Designing a nanobody against an Rv3235 family protein

The target is an Rv3235 family protein from Saccharothrix, possibly a single domain of it. The binding site lies mostly on beta strands and extends to the end of the chain. All structures and outcomes here are computed, and none rests on a binding measurement.

Target sequence: MDARHFLFPLVEALSGRRPPRQLSGAFAPRALTTVAAAATPTRTRLGRYRLCHVSPDAAELAGTLHMPTKVRAFAARVERQGSRWHCTEFHLLP

Starting nanobody: QVQLVESGGGSVQAGGSLRLSCAASGVTGSIVYMGWFRQAPGKQREFVAAIIVALGESYYADSVKGRFTITRDNAKNTMYLQMDSLKPEDTAVYYCNAVIWPGGKTLEQYWGQGTQVTVSS

Predicted complex (target, then binder):
Amino acid sequence: MDARHFLFPLVEALSGRRPPRQLSGAFAPRALTTVAAAATPTRTRLGRYRLCHVSPDAAELAGTLHMPTKVRAFAARVERQGSRWHCTEFHLLP
Amino acid sequence: QVQLVESGGGSVQAGGSLRLSCAASGVTGSIVYMGWFRQAPGKQREFVAAIIVALGESYYADSVKGRFTITRDNAKNTMYLQMDSLKPEDTAVYYCNAVIWPGGKTLEQYWGQGTQVTVSS
Repeated sequence: MDARHFLFPLVEALSGRRPPRQLSGAFAPRALTTVAAAATPTRTRLGRYRLCHVSPDAAELAGTLHMPTKVRAFAARVERQGSRWHCTEFHLLP
Repeated sequence: QVQLVESGGGSVQAGGSLRLSCAASGVTGSIVYMGWFRQAPGKQREFVAAIIVALGESYYADSVKGRFTITRDNAKNTMYLQMDSLKPEDTAVYYCNAVIWPGGKTLEQYWGQGTQVTVSS
């Protein structure tokens, strides 16, 4: 599972370059709600990140997002449901 | 129950140093993030510094870069903020924050009660 499959569309949505609703095929409703609430028409860049599998069917992501005035940490959970992986939780950390 | 306890606050003259500690107890899962925030009277709470545990990386607000250093003792679930070259503008209540996967699927966030730092001219 390649974490960039989730993180690149996420960063586009957070920076206002993609409507958050376009992520609905890969993001669960709870995660999508968090992305929509955090999205702003400002530049956001993906920083460093790490993916850690907690089981064959679940992984945790943590990393940074760089905004014009600040750096924010994020955490996310991805789970395999059938043959597809989905982001089930996304959080911007304080 | 997770609890965060700050210590090490106090009063110093400008140019002085303080070391803050935040001890986390009752942790049953993985700590994702530990950080420090501060709030001066009449201002919004602002980010100071954090460690992202999975990355082993620290990051800082621009206003404290080069003066403050955050470290963590993994064995004790304790985080430290070394504050050097303190300025009157650093006067605030400093809050410890931790973000934890508590063994379930839902991420949880915890805050300490805060510790006062006062820097005199």

Numbering runs sequentially along each chain rather than following an antibody scheme. Every mutation is in the nanobody, whose binding loops are CDR1, CDR2 and CDR3. Each variant is built from and compared with the reference, the best design so far.

What happens with L to F at position 55 and Y to W at position 59, both in CDR2, plus V to I at position 99 in CDR3? Prediction: the set is harmless but brings no gain, so the reference stays. F55 keeps leucine's contacts with target R48, Y49 and G63 but loses R50. W59 still lies against target T64, V71 and A73, adding a hydrogen bond to the V71 backbone, while I99 still meets target L93. These swaps preserve hydrophobic character, which may explain the small effect.

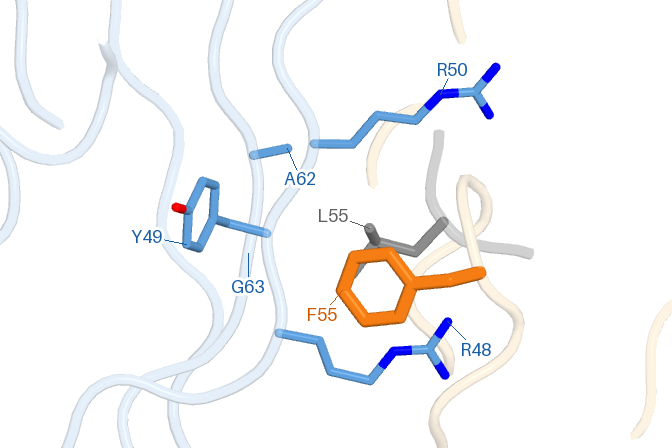
L to F at position 55 near target R48, Y49, R50 and G63, with the old side chain gray, the new one orange and target residues blue. Each close-up shows one of several predicted models, with close polar atoms joined by dashes; the text goes by what most predictions agree on, which may be fewer bonds.

What does L to A at position 107 in CDR3 do? Prediction: it severely impairs binding. L107 rests against target A75 and H91, whereas the variant has no reliable docked position. Alanine is probably too short to fill that space.

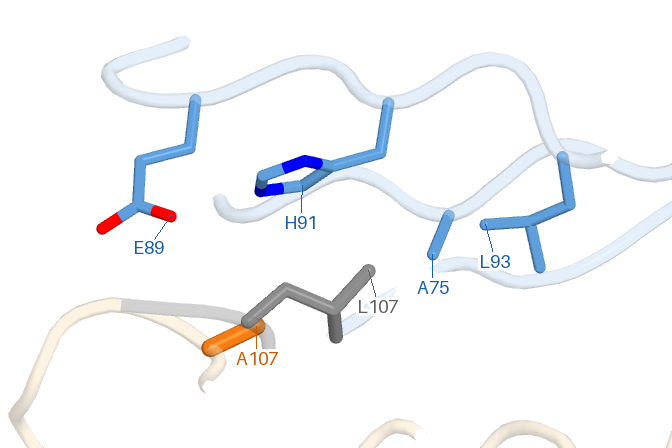
L to A at position 107, with target A75, H91 and L93.

How does Y to R at position 59 fare alongside L to F at position 107? Prediction: the pair is highly damaging. Y59's contacts with target T64, V71 and A73 and L107's with A75 and H91 give way to an uncertain complex. Either the new charge or the added bulk could be responsible.

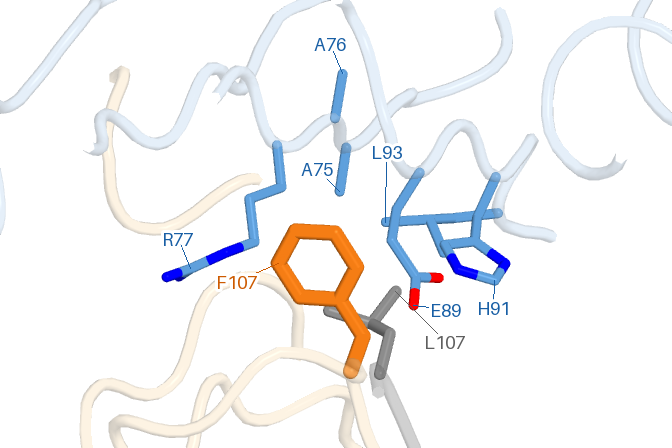
L to F at position 107, with target A75, H91 and L93.

What follows from Y to R at position 33 in CDR1, with I to V at position 52 and G to S at position 56 in CDR2? Prediction: this variant outperforms the reference in silico and replaces it. Y33 lay against target A73, L93 and P94; R33 keeps L93 and hydrogen-bonds to the P94 backbone. V52 only grazes target A62, G63, T64 and A73, where I52 pressed on A73. Position 56 makes no lasting contact either way, and binder V32 newly reaches target A75. No single mutation can claim the gain.

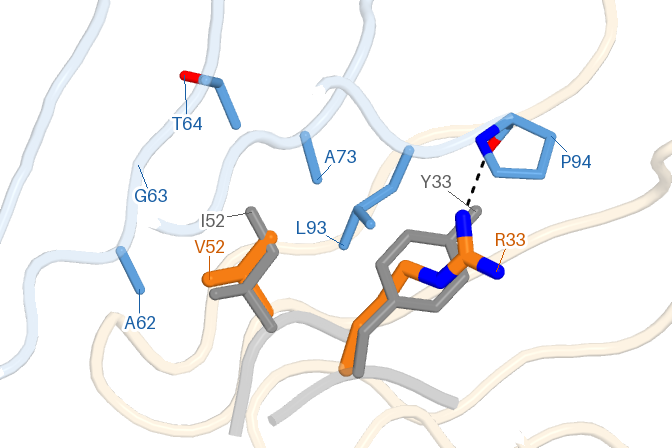
Y to R at position 33 and I to V at position 52, with target T64, A73, L93 and P94.

What about L to F at position 55 with L to W at position 107? Prediction: binding is greatly impaired. The leucines cover target R48 to R50 and G63, and A75 and H91, respectively, but the variant cannot be placed with confidence. Since F55 appeared in a tolerated variant, the bulky W107 is the likelier cause.

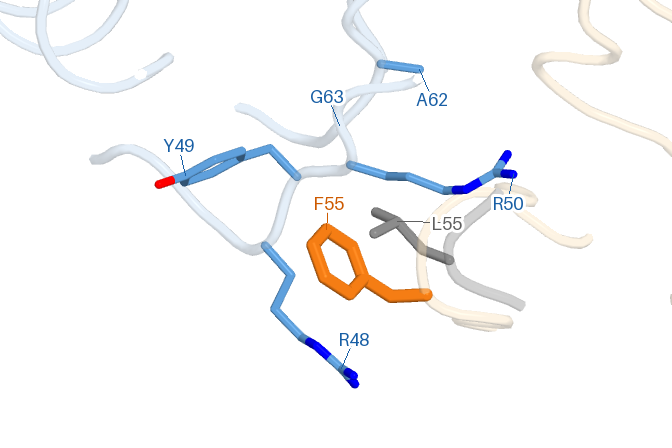
L to F at position 55, with target R48, Y49, R50 and G63.

What is the effect of L to W at position 55 with Y to L at position 59? Prediction: the variant underperforms badly in silico. No dependable binding arrangement emerges. Tryptophan may crowd the patch around target Y49, or leucine may be a poor substitute for the ring against target V71 and A73.

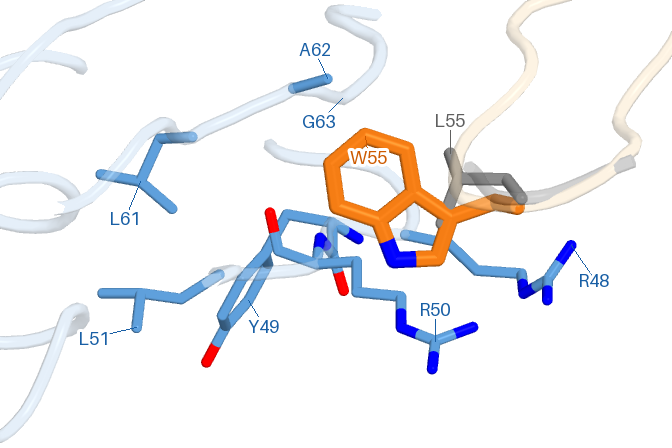
L to W at position 55, overlaid on the reference's pose, with target R48, Y49, R50 and G63.

What does V to A at position 32 in CDR1 change? Prediction: it is very harmful. V32 touches target A75, and with alanine the docking becomes uncertain. The branched side chain may fill a small gap or support the loop's shape.

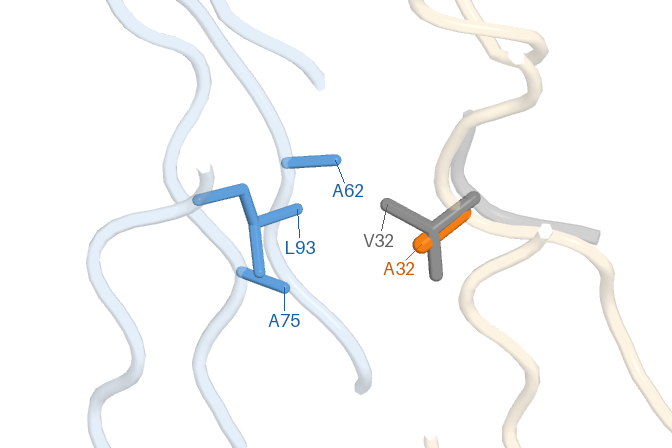
V to A at position 32, with target A62, A75 and L93.

How do L to Q at position 55 and W to K at position 101 in CDR3 perform together? Prediction: they are severely damaging. W101 spreads across target E60, A75, A76, R77 and E89, while L55 covers the patch around Y49. The variant finds no convincing fit, plausibly because flexible polar side chains replace those packing surfaces.

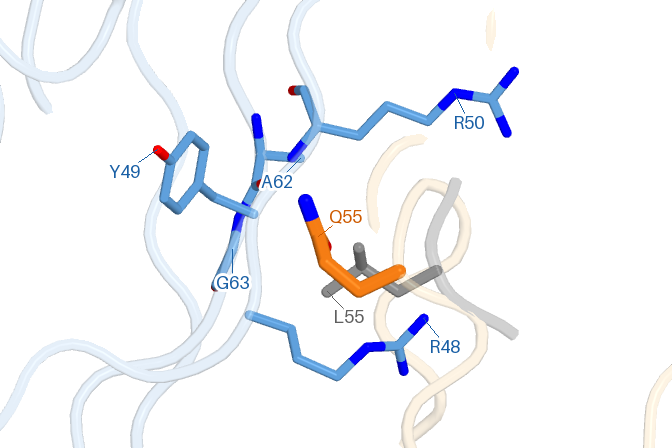
L to Q at position 55, overlaid on the reference's pose, with target R48, Y49, R50 and G63.

What comes of S to E at position 30 in CDR1, A to G at position 54 in CDR2 and L to I at position 107? Prediction: the combination strongly impairs binding. Position 30 trades a hydrogen bond with target E60 for a salt bridge with R50. G54 only brushes R50, where alanine made firm contact, and I107 keeps target H91 but loses A75. Binder V53 gains a backbone hydrogen bond to R50, and binder E57 shifts from target R48 to T64 and H66. The new polar contacts apparently do not offset the losses.

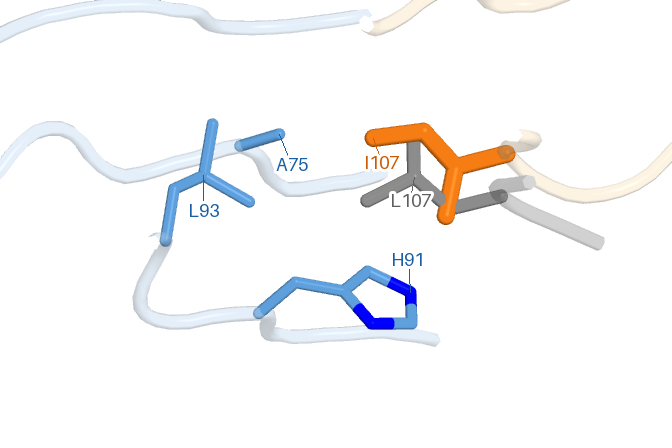
L to I at position 107, with target A75, H91 and L93.

What does E to Q at position 57 in CDR2 do? Prediction: it is tolerated, with no real change, and the reference stands. The salt bridge to target R48 gives way to glancing contacts with R48, T64 and H66, suggesting that the charge pair contributes little.

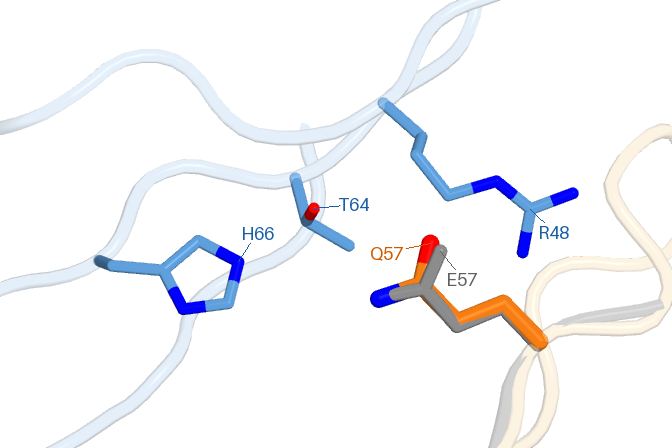
E to Q at position 57, with target R48, T64 and H66.

And E to Y at position 57? Prediction: it improves binding, and this variant becomes the reference. Tyrosine also gives up the salt bridge to target R48, but it settles against T64. A broad ring probably offers packing that neither glutamate nor glutamine supplies.

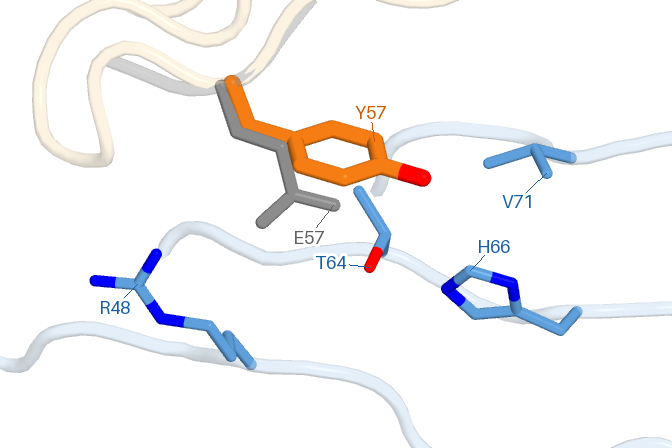
E to Y at position 57, with target R48, T64, H66 and V71.

How does Y to R at position 59 behave alone? Prediction: it is markedly harmful. Arginine keeps tyrosine's contact with target V71 and adds hydrogen bonds to the V71 and P94 backbones. Binder Y57 also gains target V71, and binder K105 gains contact with target E79. These contacts do not explain the decline, though the cost of burying a charge might.

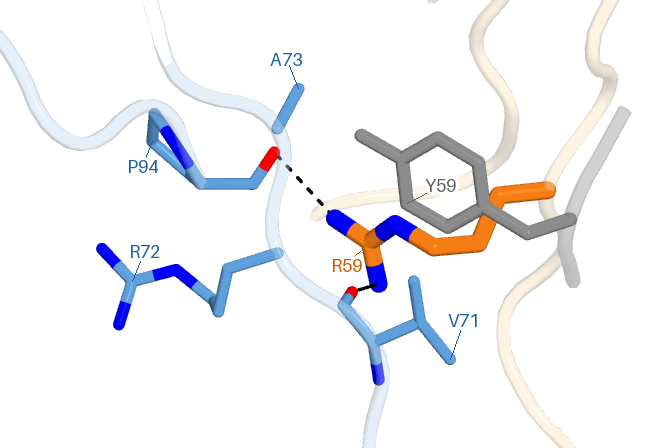
Y to R at position 59, with target V71, R72, A73 and P94.

What happens with L to E at position 55? Prediction: the variant falls far behind the reference in silico. The nanobody docks differently, with E55 leaving target R48, Y49, R50 and G63 and merely skimming target T33 and A36. Despite its arginines, the original patch seems to favor hydrophobic packing over an opposite charge.

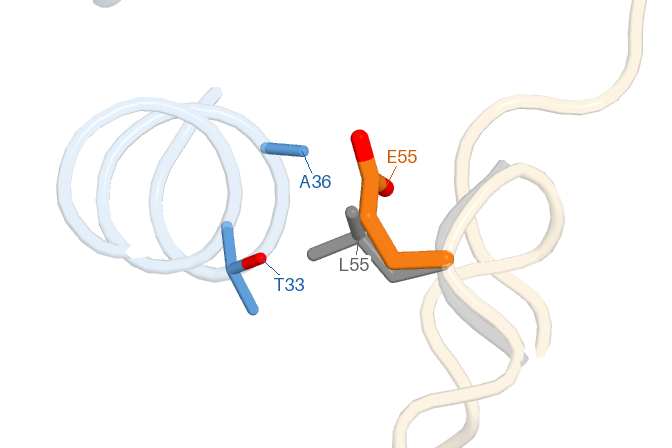
L to E at position 55, with the earlier binder overlaid on the variant's pose beside target T33 and A36.

What does L to F at position 107 do by itself? Prediction: it is highly damaging. The ring keeps target A75 and H91 and adds L93, while binder Y59 gains target A73. However, binder V32 loses target A75, and binder K105 loses both its contact with target R77 and its salt bridge to E79. The larger side chain may push its neighbors out of place.

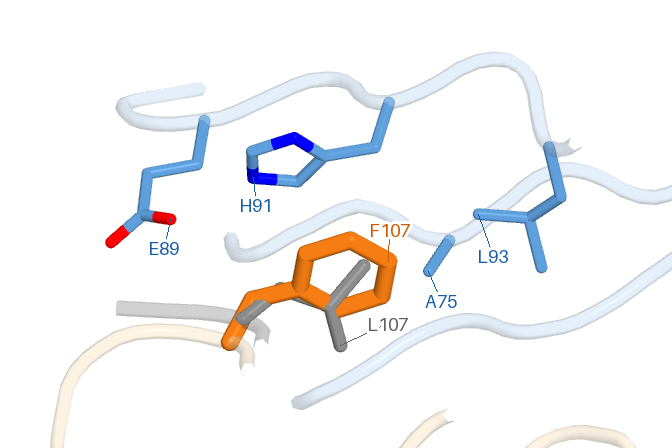
L to F at position 107, with target A75, H91 and L93.

What about A to G at position 54 alone? Prediction: binding is sharply impaired. Contact with target R50 fades, although binder V53 gains a backbone hydrogen bond to it and binder Y57 reaches target R48. Binder L55 loses target G63, and binder K105 loses R77 and E79. Removing the methyl group probably costs packing and loosens CDR2.

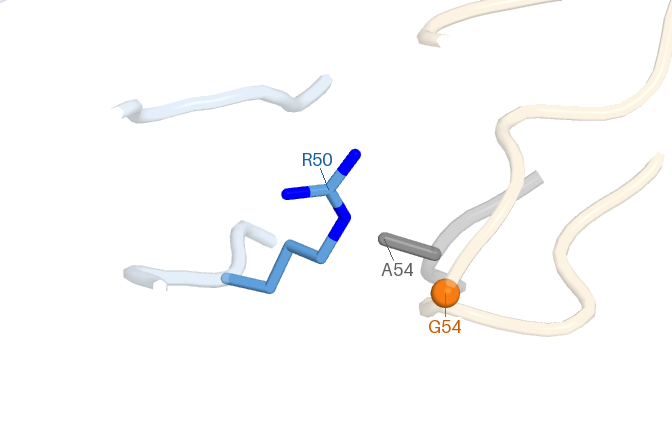
A to G at position 54, with target R50.

How does a variant with V to T at position 32, L to N at position 55 and Y to N at position 59 compare? Prediction: it underperforms by a wide margin in silico. The original residues meet target A75, the Y49 patch and V71, respectively, but the variant has no trustworthy placement. Each mutation makes a packing residue more polar, and their effects cannot be separated.

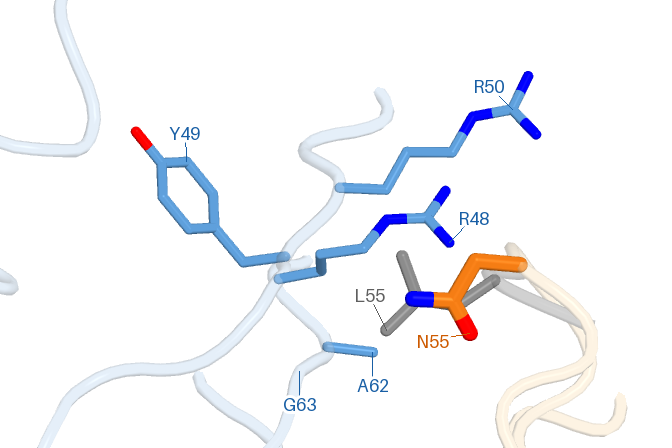
L to N at position 55, overlaid on the reference's pose, with target R48, Y49, R50 and G63.

What results from V to Q at position 32 with W to K at position 101? Prediction: the pair is very harmful. Both original residues touch target A75, with W101 extending to E60, A76, R77 and E89, and the variant's docking is unresolved. Lysine could in principle pair with the glutamates, but it lacks tryptophan's flat surface, and glutamine may contribute to the loss.

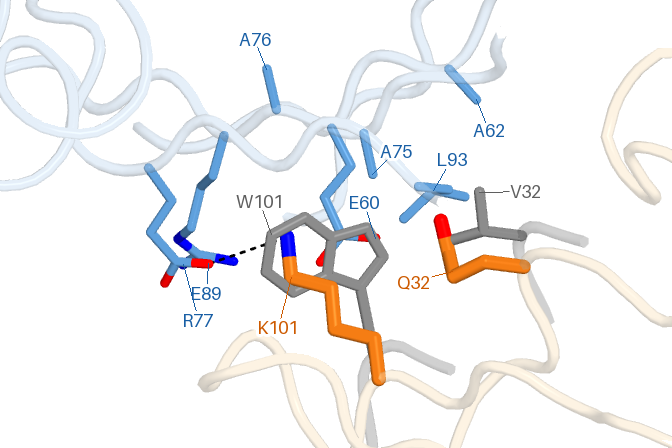
W to K at position 101 and V to Q at position 32, with target E60, A75, R77 and E89.

What do R to Y at position 33 and V to Y at position 99 do together? Prediction: they are advantageous, and the variant becomes the reference. The restored Y33 trades arginine's hydrogen bond to target P94 for packing against A73 and P94, keeping L93. Y99 extends valine's L93 contact to P94. Binder framework residue F47 also reaches P94, and binder Y59 hydrogen-bonds to the target A73 and P94 backbones. Binder V32, W101 and L107 all lose target A75. An aromatic cluster around the target's terminal proline plausibly outweighs that loss, though neither mutation is isolated.

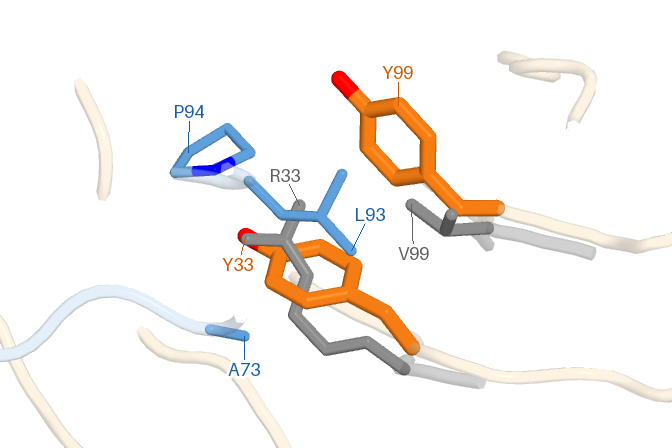
R to Y at position 33 and V to Y at position 99, with target A73, L93 and P94.

This variant is the overall best, far outperforming the starting nanobody in silico, with a confidently modelled interface. It differs from the start by carrying V52, S56, Y57 and Y99.

Final nanobody: QVQLVESGGGSVQAGGSLRLSCAASGVTGSIVYMGWFRQAPGKQREFVAAIVVALSYSYYADSVKGRFTITRDNAKNTMYLQMDSLKPEDTAVYYCNAYIWPGGKTLEQYWGQGTQVTVSS

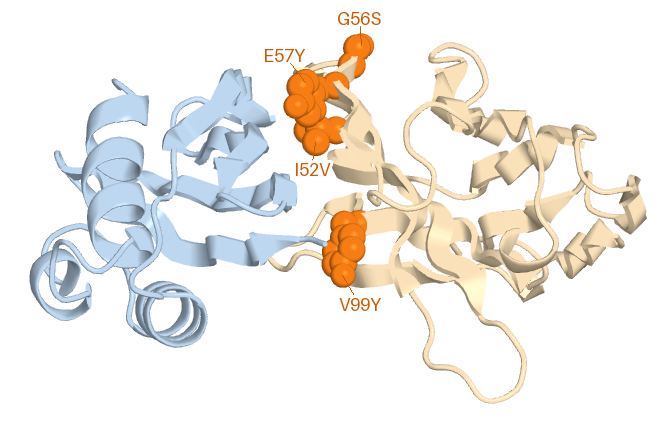
The final complex, with the target pale blue, the binder pale orange and side chains that differ from the start as orange spheres.

For this target, the predictions favor close packing by uncharged side chains. Target A73, L93 and P94 suit an aromatic cluster, supplied by binder Y33, Y59 and Y99 and framework F37 and F47. Target T64 favors tyrosine at binder position 57. The patch from target R48 to R50 and G63 suits binder A54 and a hydrophobic residue at 55, preferably leucine.

In CDR3, the predictions favor keeping L107 against target H91, since both smaller and larger replacements fare poorly. W101 across target E60, A76, R77 and E89 also looks worth keeping, although it is only ever changed alongside other residues. In CDR1, valine is preferred at binder position 32 even though its contact with target A75 does not persist. The changes to avoid in the binder are alanine at 32, glycine at 54, glutamate at 55, arginine at 59, and alanine or phenylalanine at 107. Extra hydrogen bonds or salt bridges do not by themselves mean better predicted binding.